Q: The target is an SCP domain-containing protein from Gordonia: MEDELIALANAARGEGGLAGVWVHPGLVRFARAHAERLAGELNLYHQDLTPVLNETDLNWAAENIACGQPDAATAHLAWWNSPGHHANIMNPEFDQIGVGVAQGRNGTWFYVQLFGRRETLA

The starting binder is a nanobody: EVQLVESGGGLVQPGGSLRLSCAASGFLVIDNWNSWVRQAPGKGLEWIGQIDDGGGLRYNPSLKSLVTISRDNSKNTLYLQMNSLRAEDTATYYCARDIDYGDEFDYWGQGTTVTVSS

Backbone model:
Amino acid sequence: MEDELIALANAARGEGGLAGVWVHPGLVRFARAHAERLAGELNLYHQDLTPVLNETDLNWAAENIACGQPDAATAHLAWWNSPGHHANIMNPEFDQIGVGVAQGRNGTWFYVQLFGRRETLA
Amino acid sequence: EVQLVESGGGLVQPGGSLRLSCAASGFLVIDNWNSWVRQAPGKGLEWIGQIDDGGGLRYNPSLKSLVTISRDNSKNTLYLQMNSLRAEDTATYYCARDIDYGDEFDYWGQGTTVTVSS
């Protein structure tokens, strides 16, 4: 599921004339950890992205979250059809991605997609 | 009526820390983008960073190591935590509602003044 969501984001960006986003190991770590928190609590909320920025070389991070979709394609479509989530996927300034997916004890899937921009000093 | 009111400024020693607050009314911080901006005496405006409606964070690269932006949605309040303050961080600090990725703001606070001096 995680690799599929990355591929779907990059396919959408490519169709829109944008450069693809690269997998960032730190974003993957934070995305997976938050997906597991959401799944353990059976609750959907955005994480605090301050630790993400403190522990990486990124100066911009944003988050898409979803729960309840049965597969990656359906989760991607839900984000695509949501203006705020769509704007994150299609932000030309983002160059990094990380995705985490976890399943709650009731079988509900939780999806976390992080985007980032690598810090550029003058 | 949209209002933004900054507070928490004052005199601080070099190397010190300070947390500024921005109380919002007339709109919800969770539904909007908000930025912190500063102006040193006799200088232009310098954008510090923003928090978006999904909690996304963006910082001016030259200030990233010095500042942390956060919000408390239940209090409808934004925060700017500043650490390791230097004399050059002496400025008036504003919060503003952001409508164009840090390039355009439609509402501004009155500002709160931070002075870093021994």

A: Every structure and binding effect here is a computed prediction, presumably a reasonable guess, and none is a measurement.

Q: Numbering each chain sequentially, rather than by an antibody scheme, what does Arg58→Ile do in the binder's CDR2 loop?

A: It is predicted to diminish binding greatly. Arg58 lies against target Trp60, whereas the isoleucine variant cannot be placed reliably on the target. Arginine's long chain and flat, charged tip may cover an aromatic ring in a way a short, branched side chain cannot.

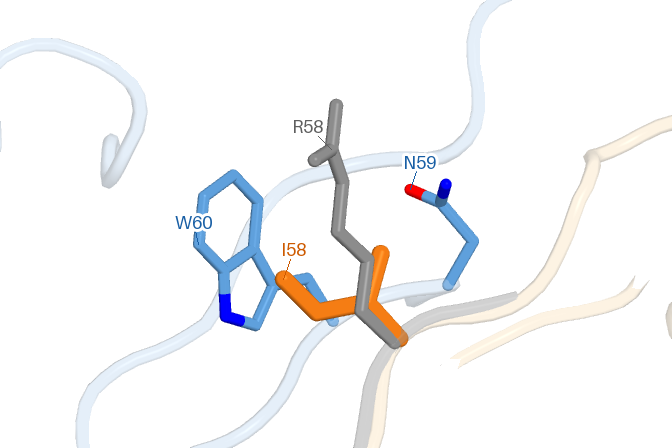
Arg58→Ile overlaid on the parent's pose, with the old side chain gray, the new one orange, and target Asn59 and Trp60 blue. The close-ups each come from a single predicted structure, whose polar contacts are dashed; the text goes by what most predictions agree on, which may be fewer bonds.

Q: What about Gly54→Leu, also in CDR2?

A: This variant is predicted to bind more tightly, and becomes the parent sequence on which further replacements are made. Glycine offers only a backbone hydrogen bond to target His46. Leucine keeps that bond and nestles against target His46, Gly84 and His85, probably covering surface that glycine leaves exposed.

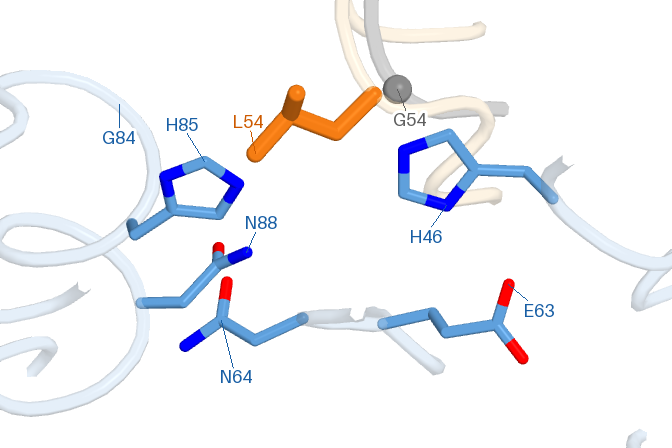
Gly54→Leu beside target His46, Gly84 and His85.

Q: And Tyr101→Gly, in the binder's CDR3?

A: Predicted affinity is about the same, so tyrosine stays. Its ring rests on target Trp60, while glycine makes no lasting contact, suggesting that this interaction contributes little.

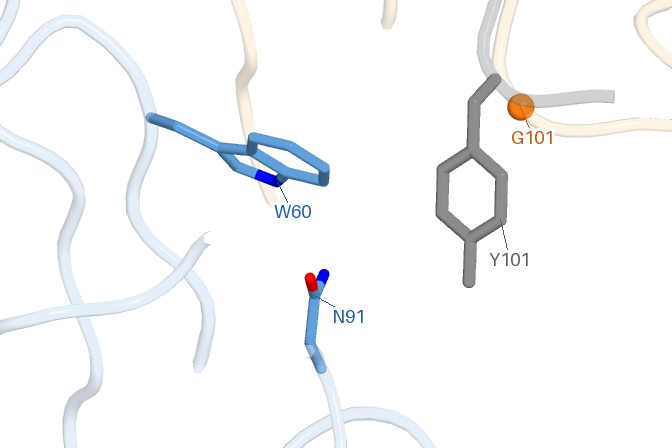
Tyr101→Gly with target Trp60 and Asn91.

Q: How does Tyr101→Ser fare?

A: There is no clear predicted gain or loss, and it is not adopted. The small, polar serine only grazes target Trp60, so a large ring again seems dispensable here.

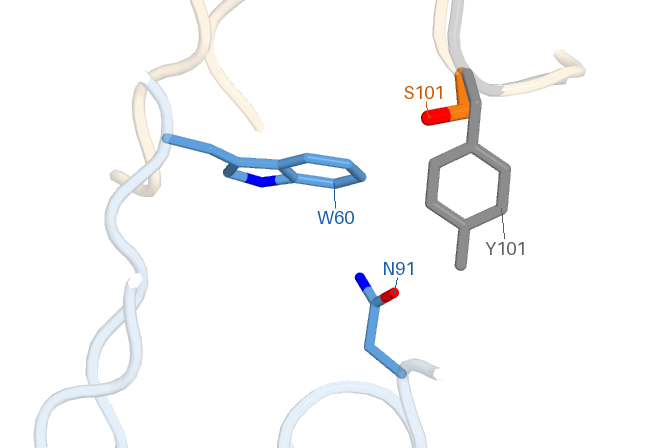
Tyr101→Ser with target Trp60 and Asn91.

Q: What about Tyr101→Trp?

A: Predicted binding is essentially unchanged, and the parent sequence stands. Despite its larger ring system, tryptophan gives up tyrosine's contact with target Trp60 and finds no consistent substitute.

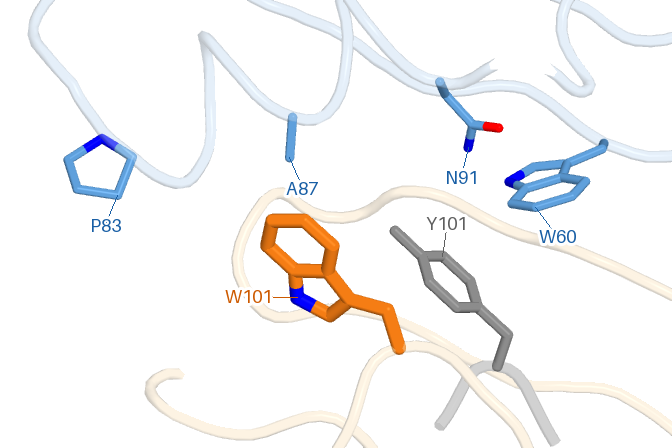
Tyr101→Trp with target Trp60, Pro83, Ala87 and Asn91.

Q: Back in CDR2, what does Arg58→Ser do?

A: It is predicted to destabilize the complex severely, so arginine stays. The variant has no dependable binding position, perhaps because serine is too short to replace arginine against target Trp60.

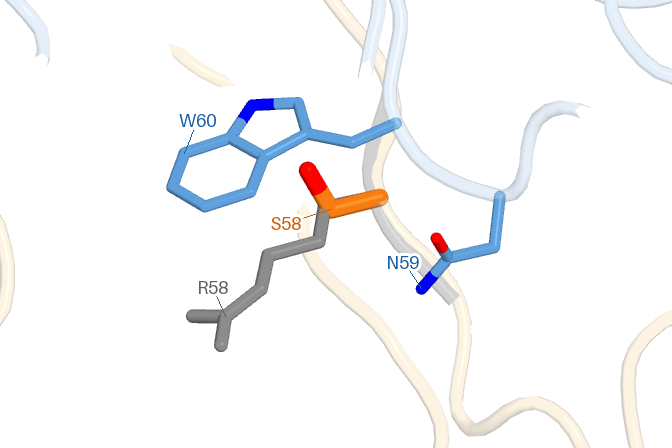
Arg58→Ser overlaid on the parent's pose, near target Asn59 and Trp60.

Q: And Arg58→Val?

A: That is a large predicted loss, and it is set aside. Where arginine leans on target Trp60, valine leaves the binder's placement uncertain. As with isoleucine, being hydrophobic does not appear to be enough.

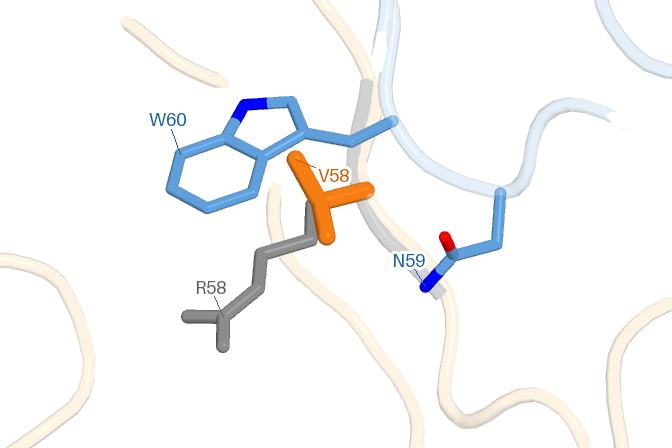
Arg58→Val overlaid on the parent's pose, near target Asn59 and Trp60.

Q: What happens with Leu54→Lys, Arg58→Lys and Tyr101→Lys together?

A: The variant is predicted to bind far more weakly and is dropped. Lys54 keeps leucine's contacts with target His46, Gly84 and His85, and Lys58 still meets target Trp60. Lys101 loses its contact with that tryptophan, but other variants tolerate this, so the contacts do not explain the result. The added positive charge may be unfavorable, though no single replacement can be blamed.

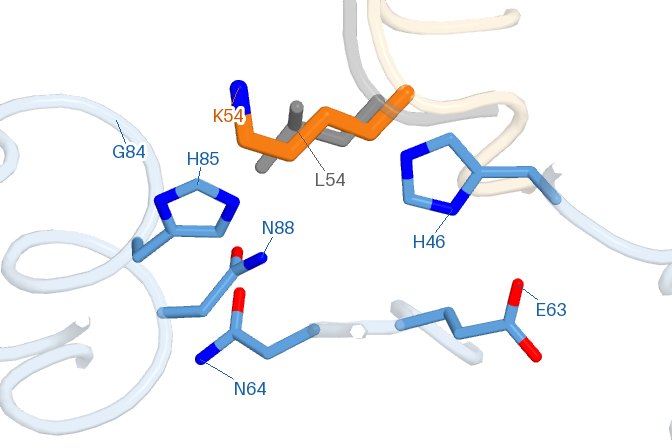
Leu54→Lys beside target His46, Gly84 and His85.

Q: What does Arg58→Phe do?

A: Predicted affinity is much lower, and arginine is retained. Phenylalanine could in principle stack on target Trp60 in arginine's place, yet no convincing complex emerges. A flat surface alone apparently cannot stand in for arginine's reach, flexibility and charge.

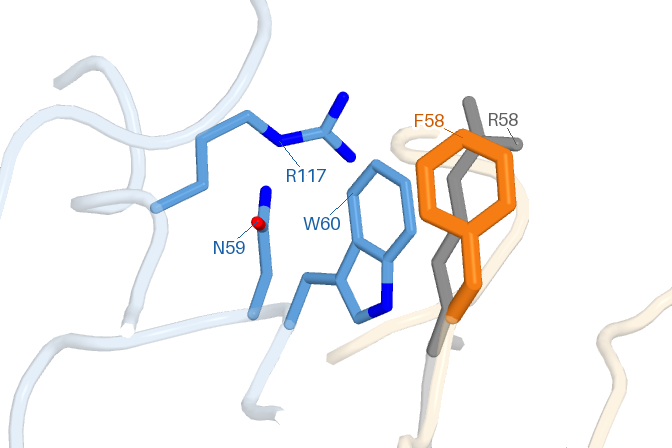
Arg58→Phe with target Asn59, Trp60 and Arg117.

Q: How about Asp100→Leu in CDR3?

A: It leaves predicted binding about level and is not carried forward. Neither residue engages the target consistently. Neighboring Tyr101 comes off target Trp60, a further sign that this contact matters little.

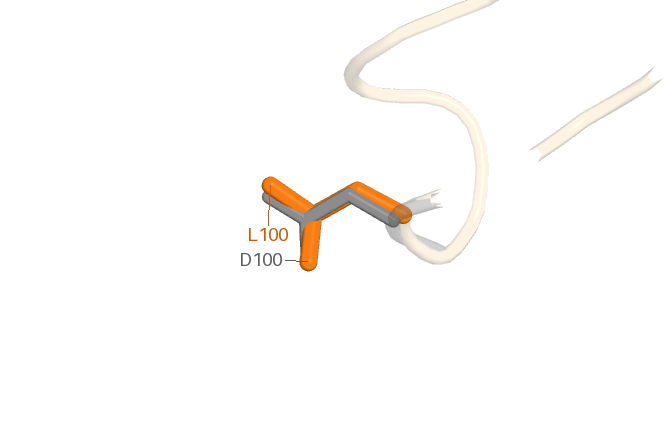
Asp100→Leu, with no target residue near enough to draw.

Q: What about combining Gly55→Val and Leu57→Ile in CDR2 with Tyr101→Trp?

A: Together they are predicted to diminish binding sharply, and none is kept. In the parent sequence, Gly55 brushes target Leu49, while Leu57 sits against target Leu49, Thr50 and Leu53 and forms a backbone-to-backbone hydrogen bond with target Ala61. The variant has no reliable placement. Since Tyr101→Trp alone is neutral, suspicion falls on the CDR2 pair. Valine and isoleucine both branch close to the backbone and might crowd or distort the loop, but their effects cannot be separated.

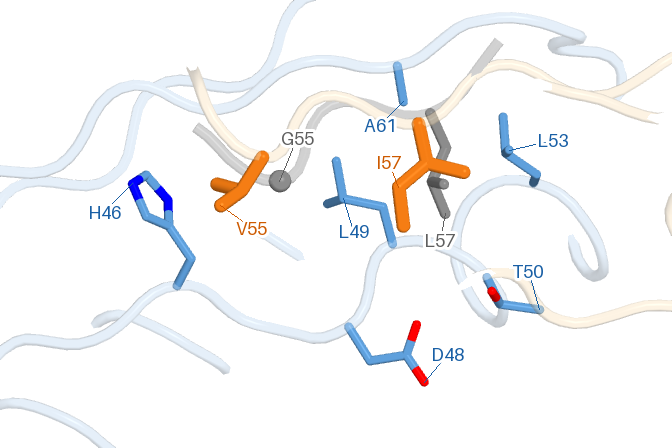
Leu57→Ile and Gly55→Val with target Leu49, Thr50, Leu53 and Ala61.

Q: And Val29→Leu and Ile30→Ser in CDR1, with Asp98→Asn in CDR3?

A: This combination is predicted to boost binding and becomes the parent sequence. None of these positions holds a contact with the target before or after, and Tyr101 leaves target Trp60, so the contacts offer no explanation. An indirect effect on loop shape is possible, and the credit belongs to the set as a whole.

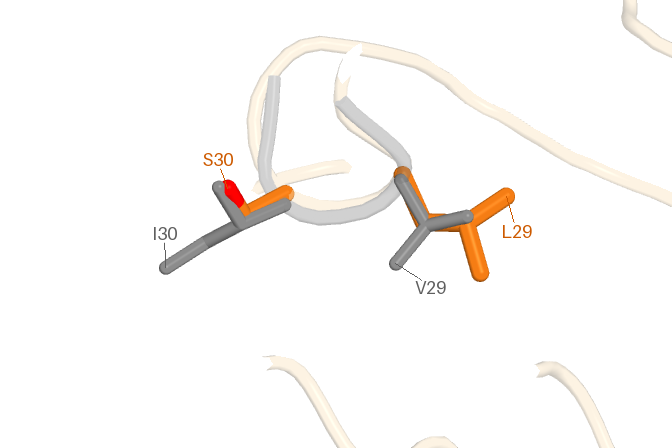
Val29→Leu and Ile30→Ser, with no target residue near enough to draw.

Q: What does the reversal Leu54→Gly do in this background?

A: The variant is predicted to bind more weakly, so leucine stays. In this parent sequence Leu54 rests on target Gly84, whereas glycine has only a backbone hydrogen bond to target His46. Both directions of the swap thus favor leucine, probably for its side-chain packing.

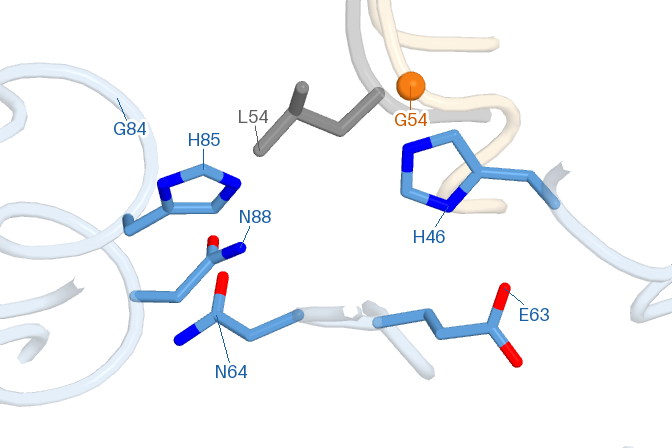
Leu54→Gly beside target His46, Gly84 and His85.

Q: What about Leu54→Phe, Arg58→Tyr and Tyr59→Trp, all in CDR2?

A: They are predicted to destabilize the complex greatly and are discarded. In the parent sequence, Leu54 meets target Gly84 and Arg58 meets target Trp60, while binder Tyr59 lies on target Leu53 and hydrogen-bonds through its backbone to target Asn59. No trustworthy arrangement emerges for the variant. Losing arginine could be enough, given the other results at 58, but the bulkier rings at 54 and 59 may contribute.

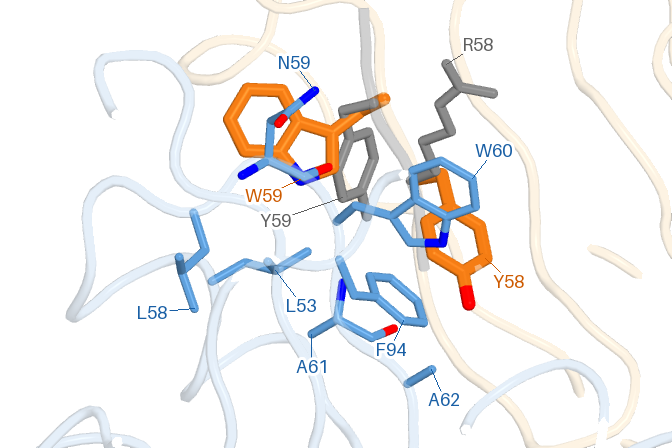
Arg58→Tyr and Tyr59→Trp overlaid on the parent's pose, with target Leu53, Asn59 and Trp60.

Q: How does Asp52→Glu in CDR2 fare?

A: Predicted affinity is higher, and the replacement joins the parent sequence. Aspartate only skims target Ala62 and Asn88, whereas glutamate forms a hydrogen bond with target Trp60. The charge is the same, so the extra methylene group probably supplies the reach needed for that bond.

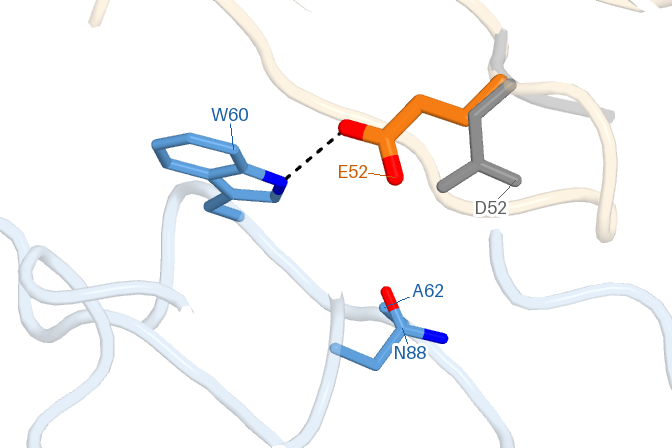
Asp52→Glu with target Trp60, Ala62 and Asn88.

Q: And Asp31→Glu in CDR1?

A: Predicted binding hardly moves, so aspartate remains. Neither side chain has a steady partner on the target, and extra length presumably helps only when something lies within reach.

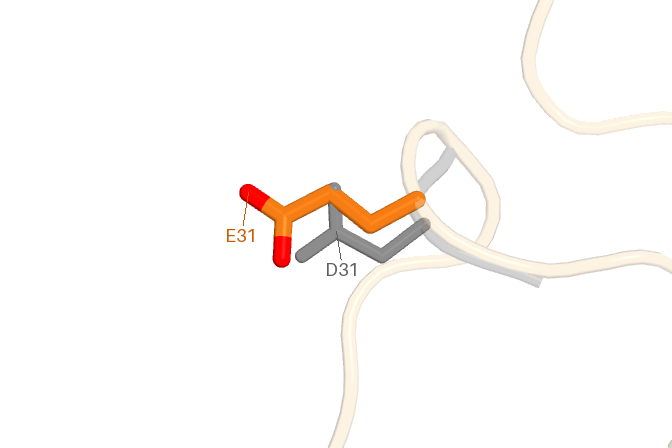
Asp31→Glu, with no target residue near enough to draw.

Q: What does Arg58→Phe do in the current parent sequence?

A: It again brings a large predicted loss and is rejected. This time the binder does find a position, but Phe58 lies against target His46 instead of Trp60, and binder Tyr101 picks up target Pro83. That suggests a shifted arrangement whose new contacts do not make up for the old ones.

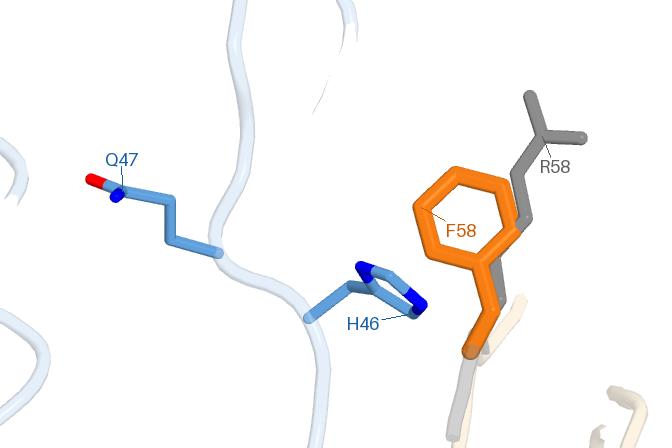
Arg58→Phe with the parent binder overlaid on the new pose, near target His46 and Gln47.

Q: Which design comes out best overall?

A: The one carrying Val29→Leu, Ile30→Ser, Asp52→Glu, Gly54→Leu and Asp98→Asn. It is predicted to bind far more tightly than the starting nanobody, with a confidently modelled interface.

Its sequence is: EVQLVESGGGLVQPGGSLRLSCAASGFLLSDNWNSWVRQAPGKGLEWIGQIEDLGGLRYNPSLKSLVTISRDNSKNTLYLQMNSLRAEDTATYYCARNIDYGDEFDYWGQGTTVTVSS

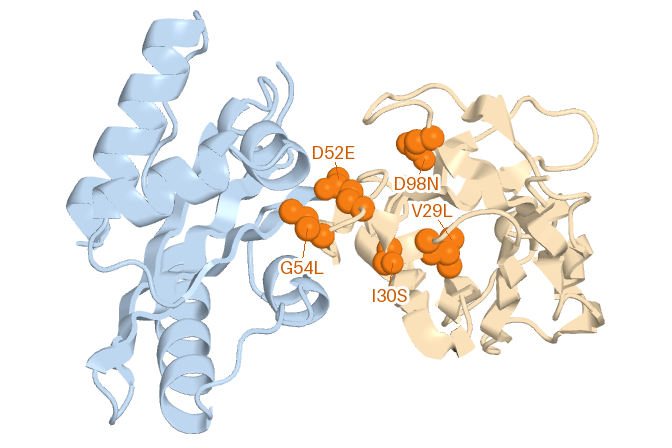
The whole final complex, with the target pale blue, the binder pale orange, and side chains that differ from the start as orange spheres.

Q: What does this target want from a binder?

A: The predictions favor an interface carried by CDR2. The backbones of binder Leu57 and Tyr59 pair with a target strand at Ala61 and Asn59, while their aliphatic and aromatic side chains cover a hydrophobic helical patch formed by target Leu49 and Leu53. The binder's framework adds support, though no variant probes it: Lys64 hydrogen-bonds to the backbone of target Leu53, Thr56 and Leu58, Pro61 rests on target Glu119, and Thr68 on target Thr50.

Around target Trp60, which binder Trp33 also touches, the predictions favor arginine at 58 and a glutamate at 52 long enough to form a hydrogen bond. At binder position 54 they prefer leucine to glycine, covering target Gly84 and His85. The replacements at 29, 30 and 98 are favored only as a group, while the single replacements at 31, 100 and 101 make little difference.

They disfavor the combined lysines at 54, 58 and 101, and the combination that puts valine at 55 and isoleucine at 57. Most consistently, they argue against trading binder Arg58 for a small, branched or aromatic side chain.